Mutants of a minibinder against a Cro/CI/xre family transcriptional regulator

The target was a transcriptional regulator of the Cro/CI/xre family, or possibly one domain of it.

Target sequence: MSKGKQVKPLPSPDLNQALSLELIGKAIKARRTQQRLDTKTAAMLCDVSVVTLSKIENASKGVRMDSVLKVMAALGIKMHISPWESEDE

Starting binder sequence: SSPIDRFENMSQGQREQVVEKILSYLSPQRIKEIVKDVLNIDLDDPEETLRMIARGEEPEGIDEDDAEVIMAILQEEIFEELGVDEEEFLRVN

A model of the two together, with the target as the first chain:
């Protein structure tokens, strides 16, 4: 019906680099396409608008961080703040 | 429902009306900027691209998923940034 097309999976980006909105967006798009979800279906799954998901995937300005976290959680992408060394040691 | 779902479900005549309405509110240069910003796609001829999408044609470099997103982001610009409400946007004549 509305989604008879094939979604081409994109390779995962190199995650061994400093975090950026571009890296986050590429990771989200790679994860989405690897799950064979088009943008409309993924937006529904993540409970965000298609415009919001598109902006996130392309690192566009004006996207709320809570939306990014919501999308990452829905797609099974985990993000952690790495510990740093304490100066009190 | 999202604007993409509604555009996809429109008849060809309705899609053509939506595209012409978009072109009445947004310059080709502005359309090119928005699409580049949101989708990182360079539109050579924004007006032709939108009209092809309305006719059910696939412009080069624009798959069906991209086409639906393009229509959604342009309508959001009109509704949110220009303050045009949906009733005004759909007004014929």
């Amino acid at each position: 019906m509305s989604k008879g097309k094939q979604v081409k999976p994109l390779p995962s980006p190199d995650l061994n680099q400093a975090l950026s909105l571009e890296l986050i967006g590429k990771a989200i798009k790679a994860r989405r396409t690897q799950q064979r979800l088009d943008t409309k279906t993924a937006a529904m799954l993540c409970d965000v608008s298609v415009v919001t998901l598109s902006k996130i995937e392309n690192a566009s300005k004006g996207v709320r961080m809570d939306s990014v976290l919501k999308v990452m959680a829905a797609l099974g992408i985990k993000m952690h703040i790495s510990p740093w060394e304490s100066e009190d040691e | 429902s999202s604007p993409i779902d509604r555009f996809e479900n429109m008849s060809q005549g309705q899609r053509e009306q939506v595209v012409e309405k978009i072109l009445s509110y947004l310059s080709p240069q502005r359309i090119k900027e928005i699409v580049k910003d949101v989708l990182n796609i360079d539109l050579d001829d924004p007006e032709e691209t939108l009209r092809m999408i309305a006719r059910g044609e696939e412009p080069e470099g624009i798959d069906e998923d991209d086409a639906e997103v393009i229509m959604a982001i342009l309508q959001e610009e009109i509704f949110e940034e220009l303050g045009v409400d949906e009733e005004e946007f759909l007004r014929v004549n």

Every statement about binding here comes from a prediction of the interface, with structures and outcomes alike computed rather than measured.

The first mutant, E8H in helix 1 of the binder, performed about as well in silico as the starting design, which remained the running best. E8 had formed a salt bridge with target K40, whereas the histidine made no lasting contact. That bridge apparently contributed little.

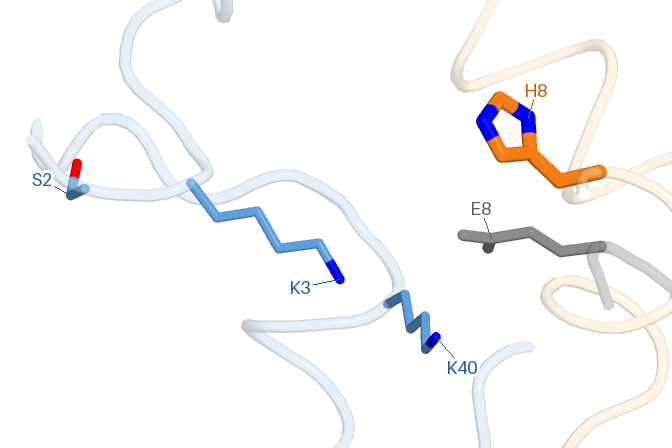
E8H near target S2, K3 and K40, with the old side chain in gray, the new one in orange and target residues in blue. Throughout, dashed lines are the polar contacts of just the one model drawn; the discussion ignores those that don't recur across predictions.

E8D, at the same position, also left predicted binding about the same and was not kept. Aspartate retains the negative charge but is one carbon shorter, and it only grazed target K5 and K40. Elsewhere, binder E68 came near the like charge of target D38, and binder D65 stopped packing against target T39.

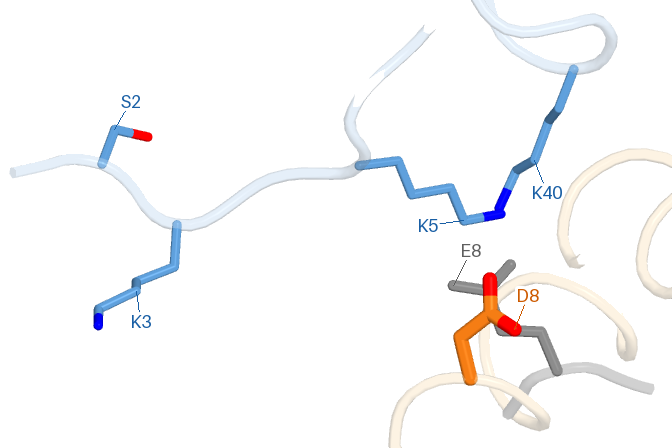
E8D with target S2, K3, K5 and K40.

The next mutant paired I4V in helix 1 with D65F in helix 5, and it underperformed in silico. I4 had made no consistent contact, but D65 had rested against target D38 and T39 and hydrogen-bonded to T39, including its backbone. The mutant could not be placed reliably on the target. Phenylalanine cannot supply those hydrogen bonds, which makes D65F the likelier cause, although the two mutations were not separated.

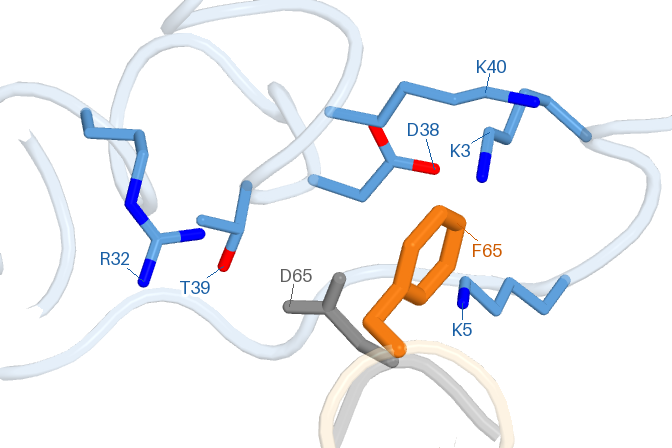
D65F laid onto the earlier design's pose, among target K5, R32, D38, T39 and K40.

With E8Q, predicted binding was essentially unchanged, and the starting design stayed in place. The neutral amide only brushed target K40 where glutamate had formed a salt bridge, and the binder shifted on the target. This again suggested that the starting design did not depend on a charge at position 8.

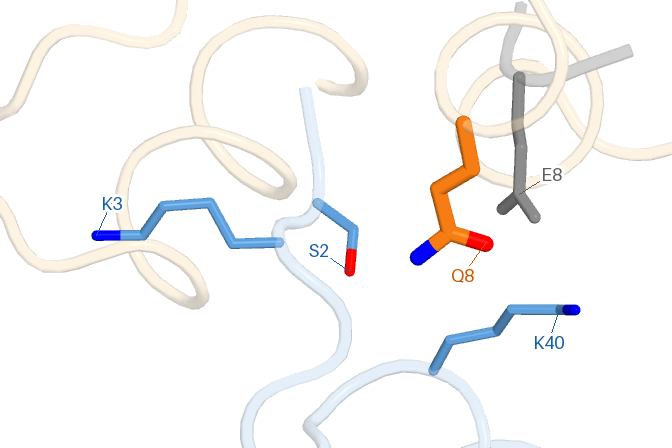
E8Q beside target S2, K3 and K40.

Combining E8M with D37Y in helix 3 was predicted to impair binding. Before the change, E8 had paired with target K40 and D37 had made a backbone hydrogen bond to target S60; afterward, there was no trustworthy model of the complex. Since position 8 had tolerated other residues, suspicion falls on the bulky tyrosine, but this pair cannot establish that.

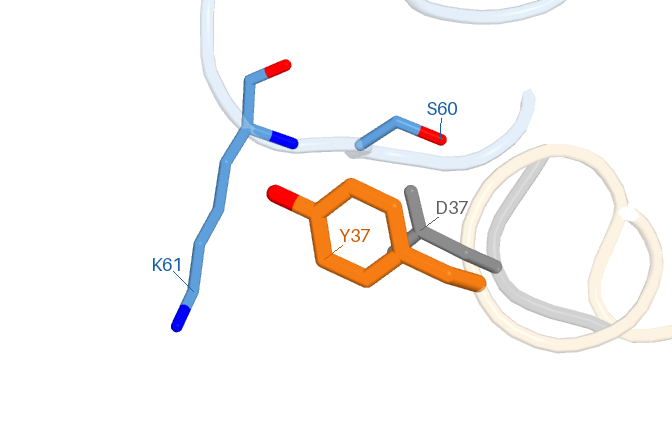
D37Y superimposed on the earlier design's pose, near target S60 and K61.

I73F, in helix 5, underperformed the running best in silico. Isoleucine had packed against target V51, and with phenylalanine the binder's placement became uncertain. Both side chains are hydrophobic, so the trouble was probably the size or shape of the rigid ring facing a target helix.

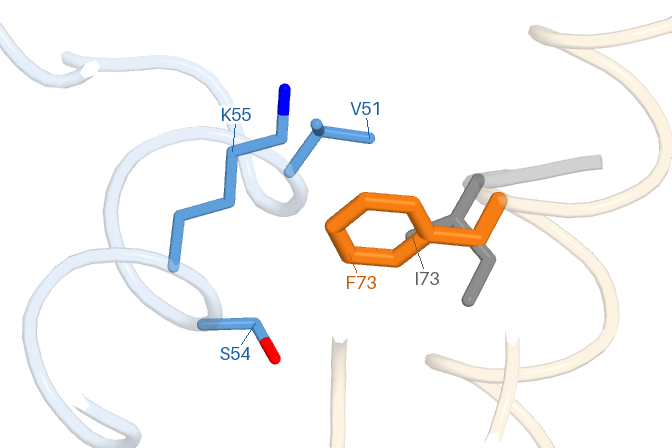
I73F with target V51, S54 and K55.

E68D, also in helix 5, was predicted to improve binding and became the running best. The glutamate had found no stable partner, while the aspartate formed a salt bridge with K5, in a loop near the target's N-terminus. The charge was unchanged, so the shorter side chain presumably held it in a more useful place.

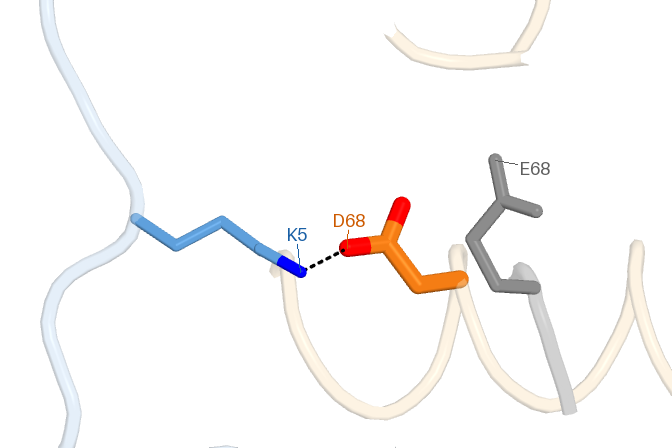
E68D and target K5.

On this new background, A72N in helix 5 underperformed in silico. Alanine had only lightly touched target V50. Asparagine packed against it, while binder E64 lost its contact with target K5. Closer contact need not help: a polar amide pressed against valine may give up water without gaining a hydrogen bond in return.

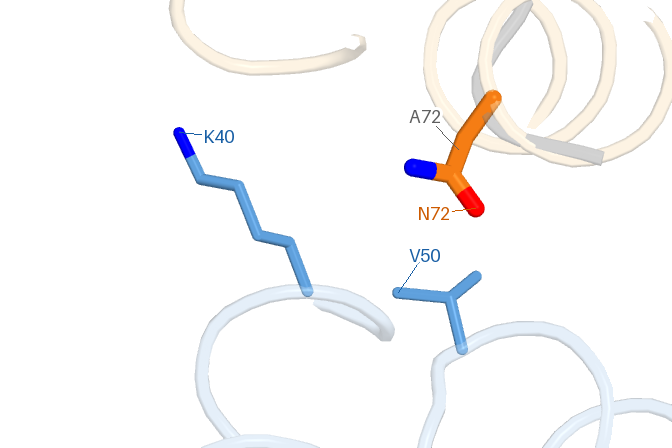
A72N near target K40 and V50.

D65L was predicted to impair binding severely. In the running best, D65 formed a salt bridge with target R32, lay against target D38 and T39, and hydrogen-bonded to the side chain and backbone of T39. The leucine mutant had no dependable bound arrangement. Leucine is branched much like aspartate but is nonpolar, so the loss of this polar network is the likely explanation.

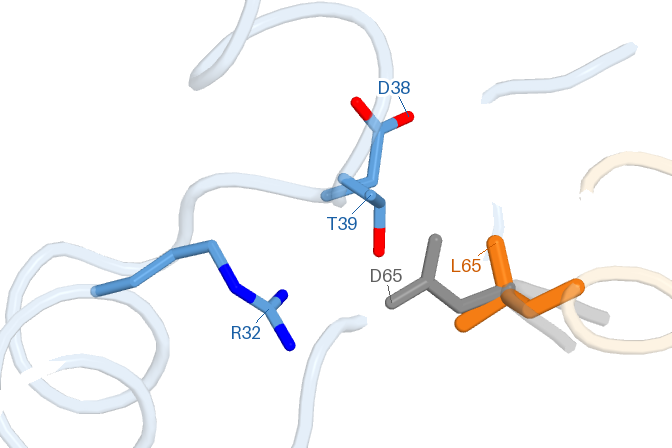
D65L with target R32, D38 and T39.

D65E underperformed in silico too, though less sharply. Glutamate preserved the salt bridge to target R32 and the hydrogen bonds to target T39, but lost the packing against target D38 and T39. The site seemed to select for the length of aspartate as well as its charge.

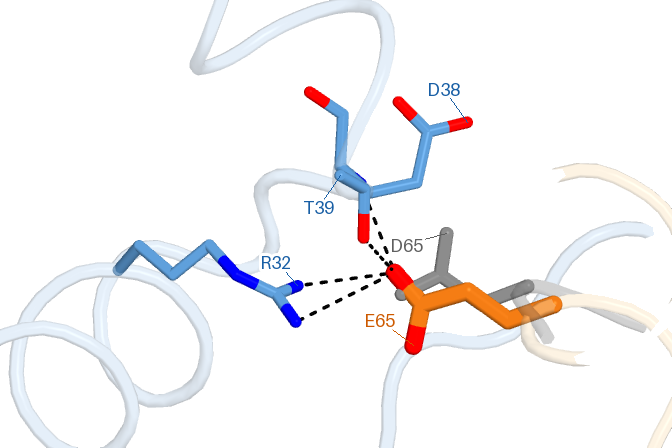
D65E facing target R32, D38 and T39.

V69Y, one turn along helix 5, underperformed by a wide margin in silico. Valine had nestled against target T39 and V50, and the tyrosine mutant could not be positioned with confidence. A small branched side chain suits the methyl groups of those residues, whereas a large ring probably had no room.

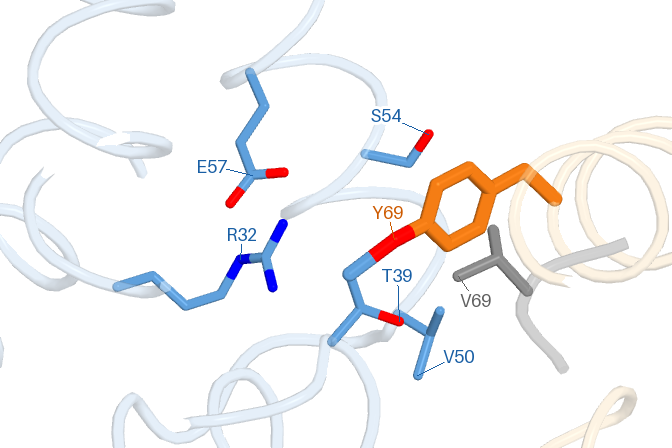
V69Y among target R32, T39, V50, S54 and E57.

In helix 3, V38Q was predicted to impair binding. Valine had packed against target K55 and made a backbone hydrogen bond to target N58. With glutamine, the binder shifted and the backbone bond went to target S60 instead. Binder D68 lost its bridge to target K5, and binder V69 moved from target T39 and V50 to S54. The cost may therefore have come partly from disturbing helix 5, away from the mutation itself.

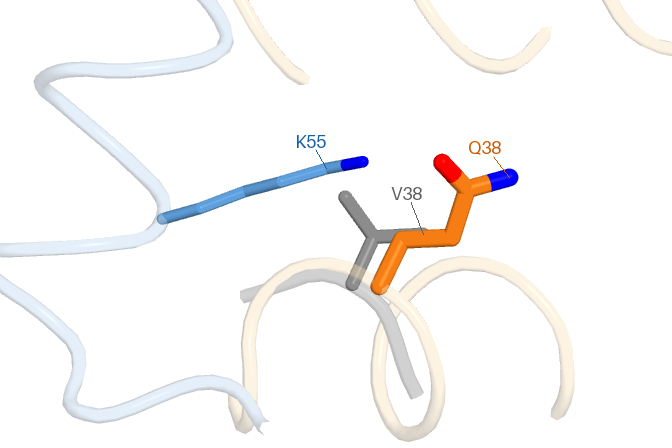
V38Q near target K55, with the old binder laid onto the new pose.

N9E, in helix 1, made no appreciable difference to predicted binding and was not carried forward. Neither asparagine nor glutamate held a contact with the target, so the added charge apparently had nothing to act on.

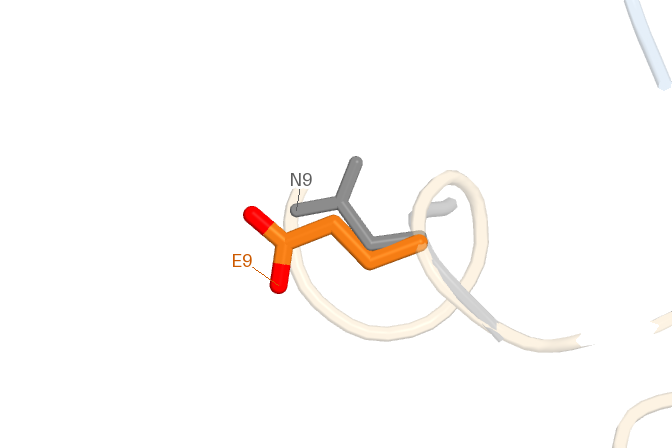
N9E with the old binder laid onto the new pose and no target residue close enough to draw.

D68Y came out about level with the running best in silico, so D68 stayed. Tyrosine gave up the salt bridge to target K5 and lay against target K40 and V50, while binder E64 also lost contact with K5. The new packing plausibly offset those losses, suggesting that position 68 could contribute in more than one way.

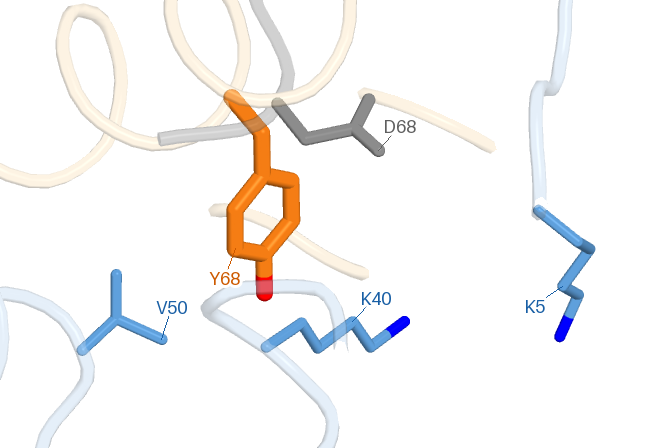
D68Y with target K5, K40 and V50.

A mutant carrying E8D in helix 1 and E64A in helix 5 outperformed the running best in silico, and both mutations were kept alongside E68D. By this stage E8 was bridging to target K5, and D8 did the same. A64 packed against K5 as E64 had, and binder D65 gained contact with target V7. These small differences do not clearly explain the gain. E8D alone had been neutral, but on a different background, so neither mutation can take sole credit.

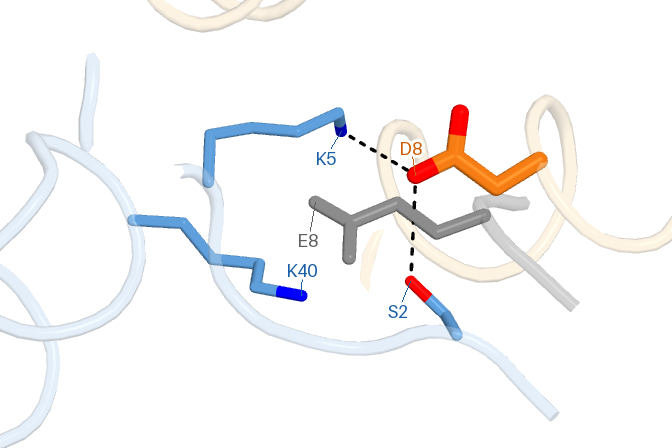
E8D near target S2, K5 and K40.

Together, D5A and N9T in helix 1 were predicted to impair binding greatly. D5 had hydrogen-bonded to target S2 and formed a salt bridge with target K40, and alanine did neither. Position 9 had no regular contact before or after. The binder shifted, separating its I4 from target K40 and its D8 and A64 from target K5. A reasonable inference is that D5 anchored helix 1, although D5A was not tested alone.

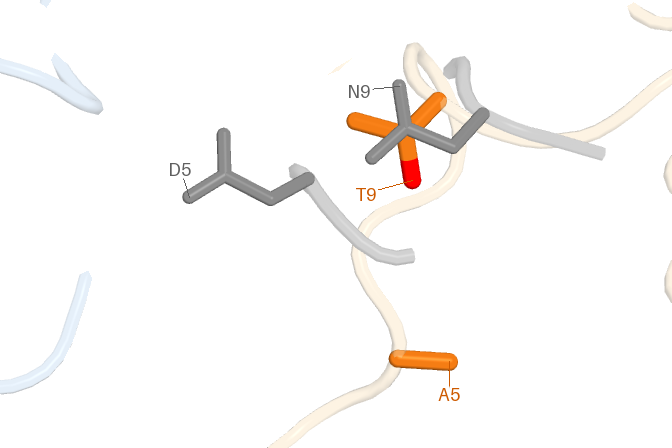
D5A and N9T with the old binder laid onto the new pose and no target residue within drawing distance.

I73A, in helix 5, outperformed the running best by a large margin in silico and replaced it. Alanine only skimmed target V51, where isoleucine had packed, but contacts appeared around helix 3. Binder D37 gained a salt bridge with target K55, binder V38 exchanged packing against target S54 for a backbone hydrogen bond to it, and binder loop residue N40 settled against target N58. Less bulk at position 73 may have let this neighboring region fit more closely, which would also agree with the predicted loss for the larger phenylalanine.

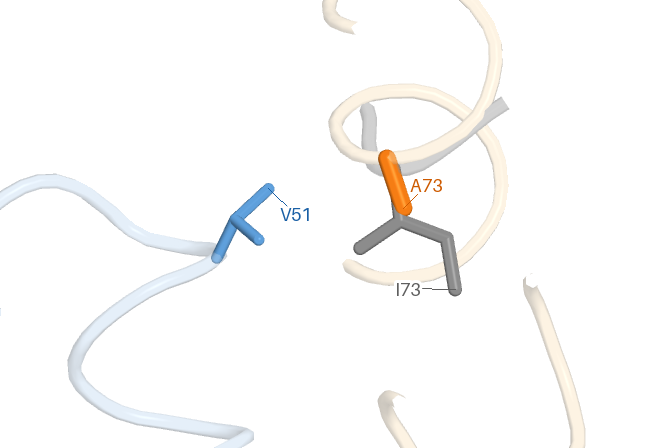
I73A and target V51.

The best design overall carried E8D, E64A, E68D and I73A. It far outperformed the starting design in silico, and its interface was predicted with confidence.

Final binder sequence: SSPIDRFDNMSQGQREQVVEKILSYLSPQRIKEIVKDVLNIDLDDPEETLRMIARGEEPEGIDADDADVIMAALQEEIFEELGVDEEEFLRVN

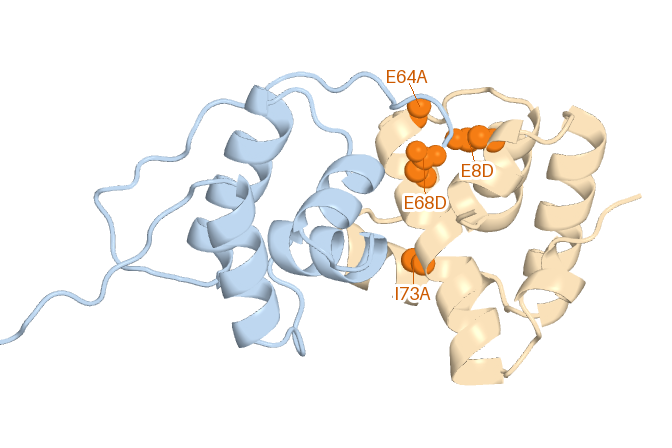
The final complex, with the target in pale blue, the binder in pale orange and the side chains that differ from the start as orange spheres.

Against this target, the predictions favor a binder whose helix 5 presents compact side chains. Position 65 is best served by aspartate, which engages target R32 and T39; even glutamate fell short. Valine suits position 69 against target T39 and V50, and alanine suits positions 72 and 73 opposite target V50 and V51. Aspartate at 68 reaches target K5, though tyrosine did about as well through packing.

On either side of this helix, the predictions favor acidic residues facing the target's lysines: binder D5 toward target K40, binder D37 toward target K55, and binder D8, whose benefit appeared only together with binder A64, toward target K5. They also favor keeping a small hydrophobic side chain at 38, while positions 8 and 9 tolerated the single mutations tried. The changes to avoid are aromatic rings at 69 or 73, polar amides at 38 or 72, replacing D65 and, probably, removing the charge at position 5.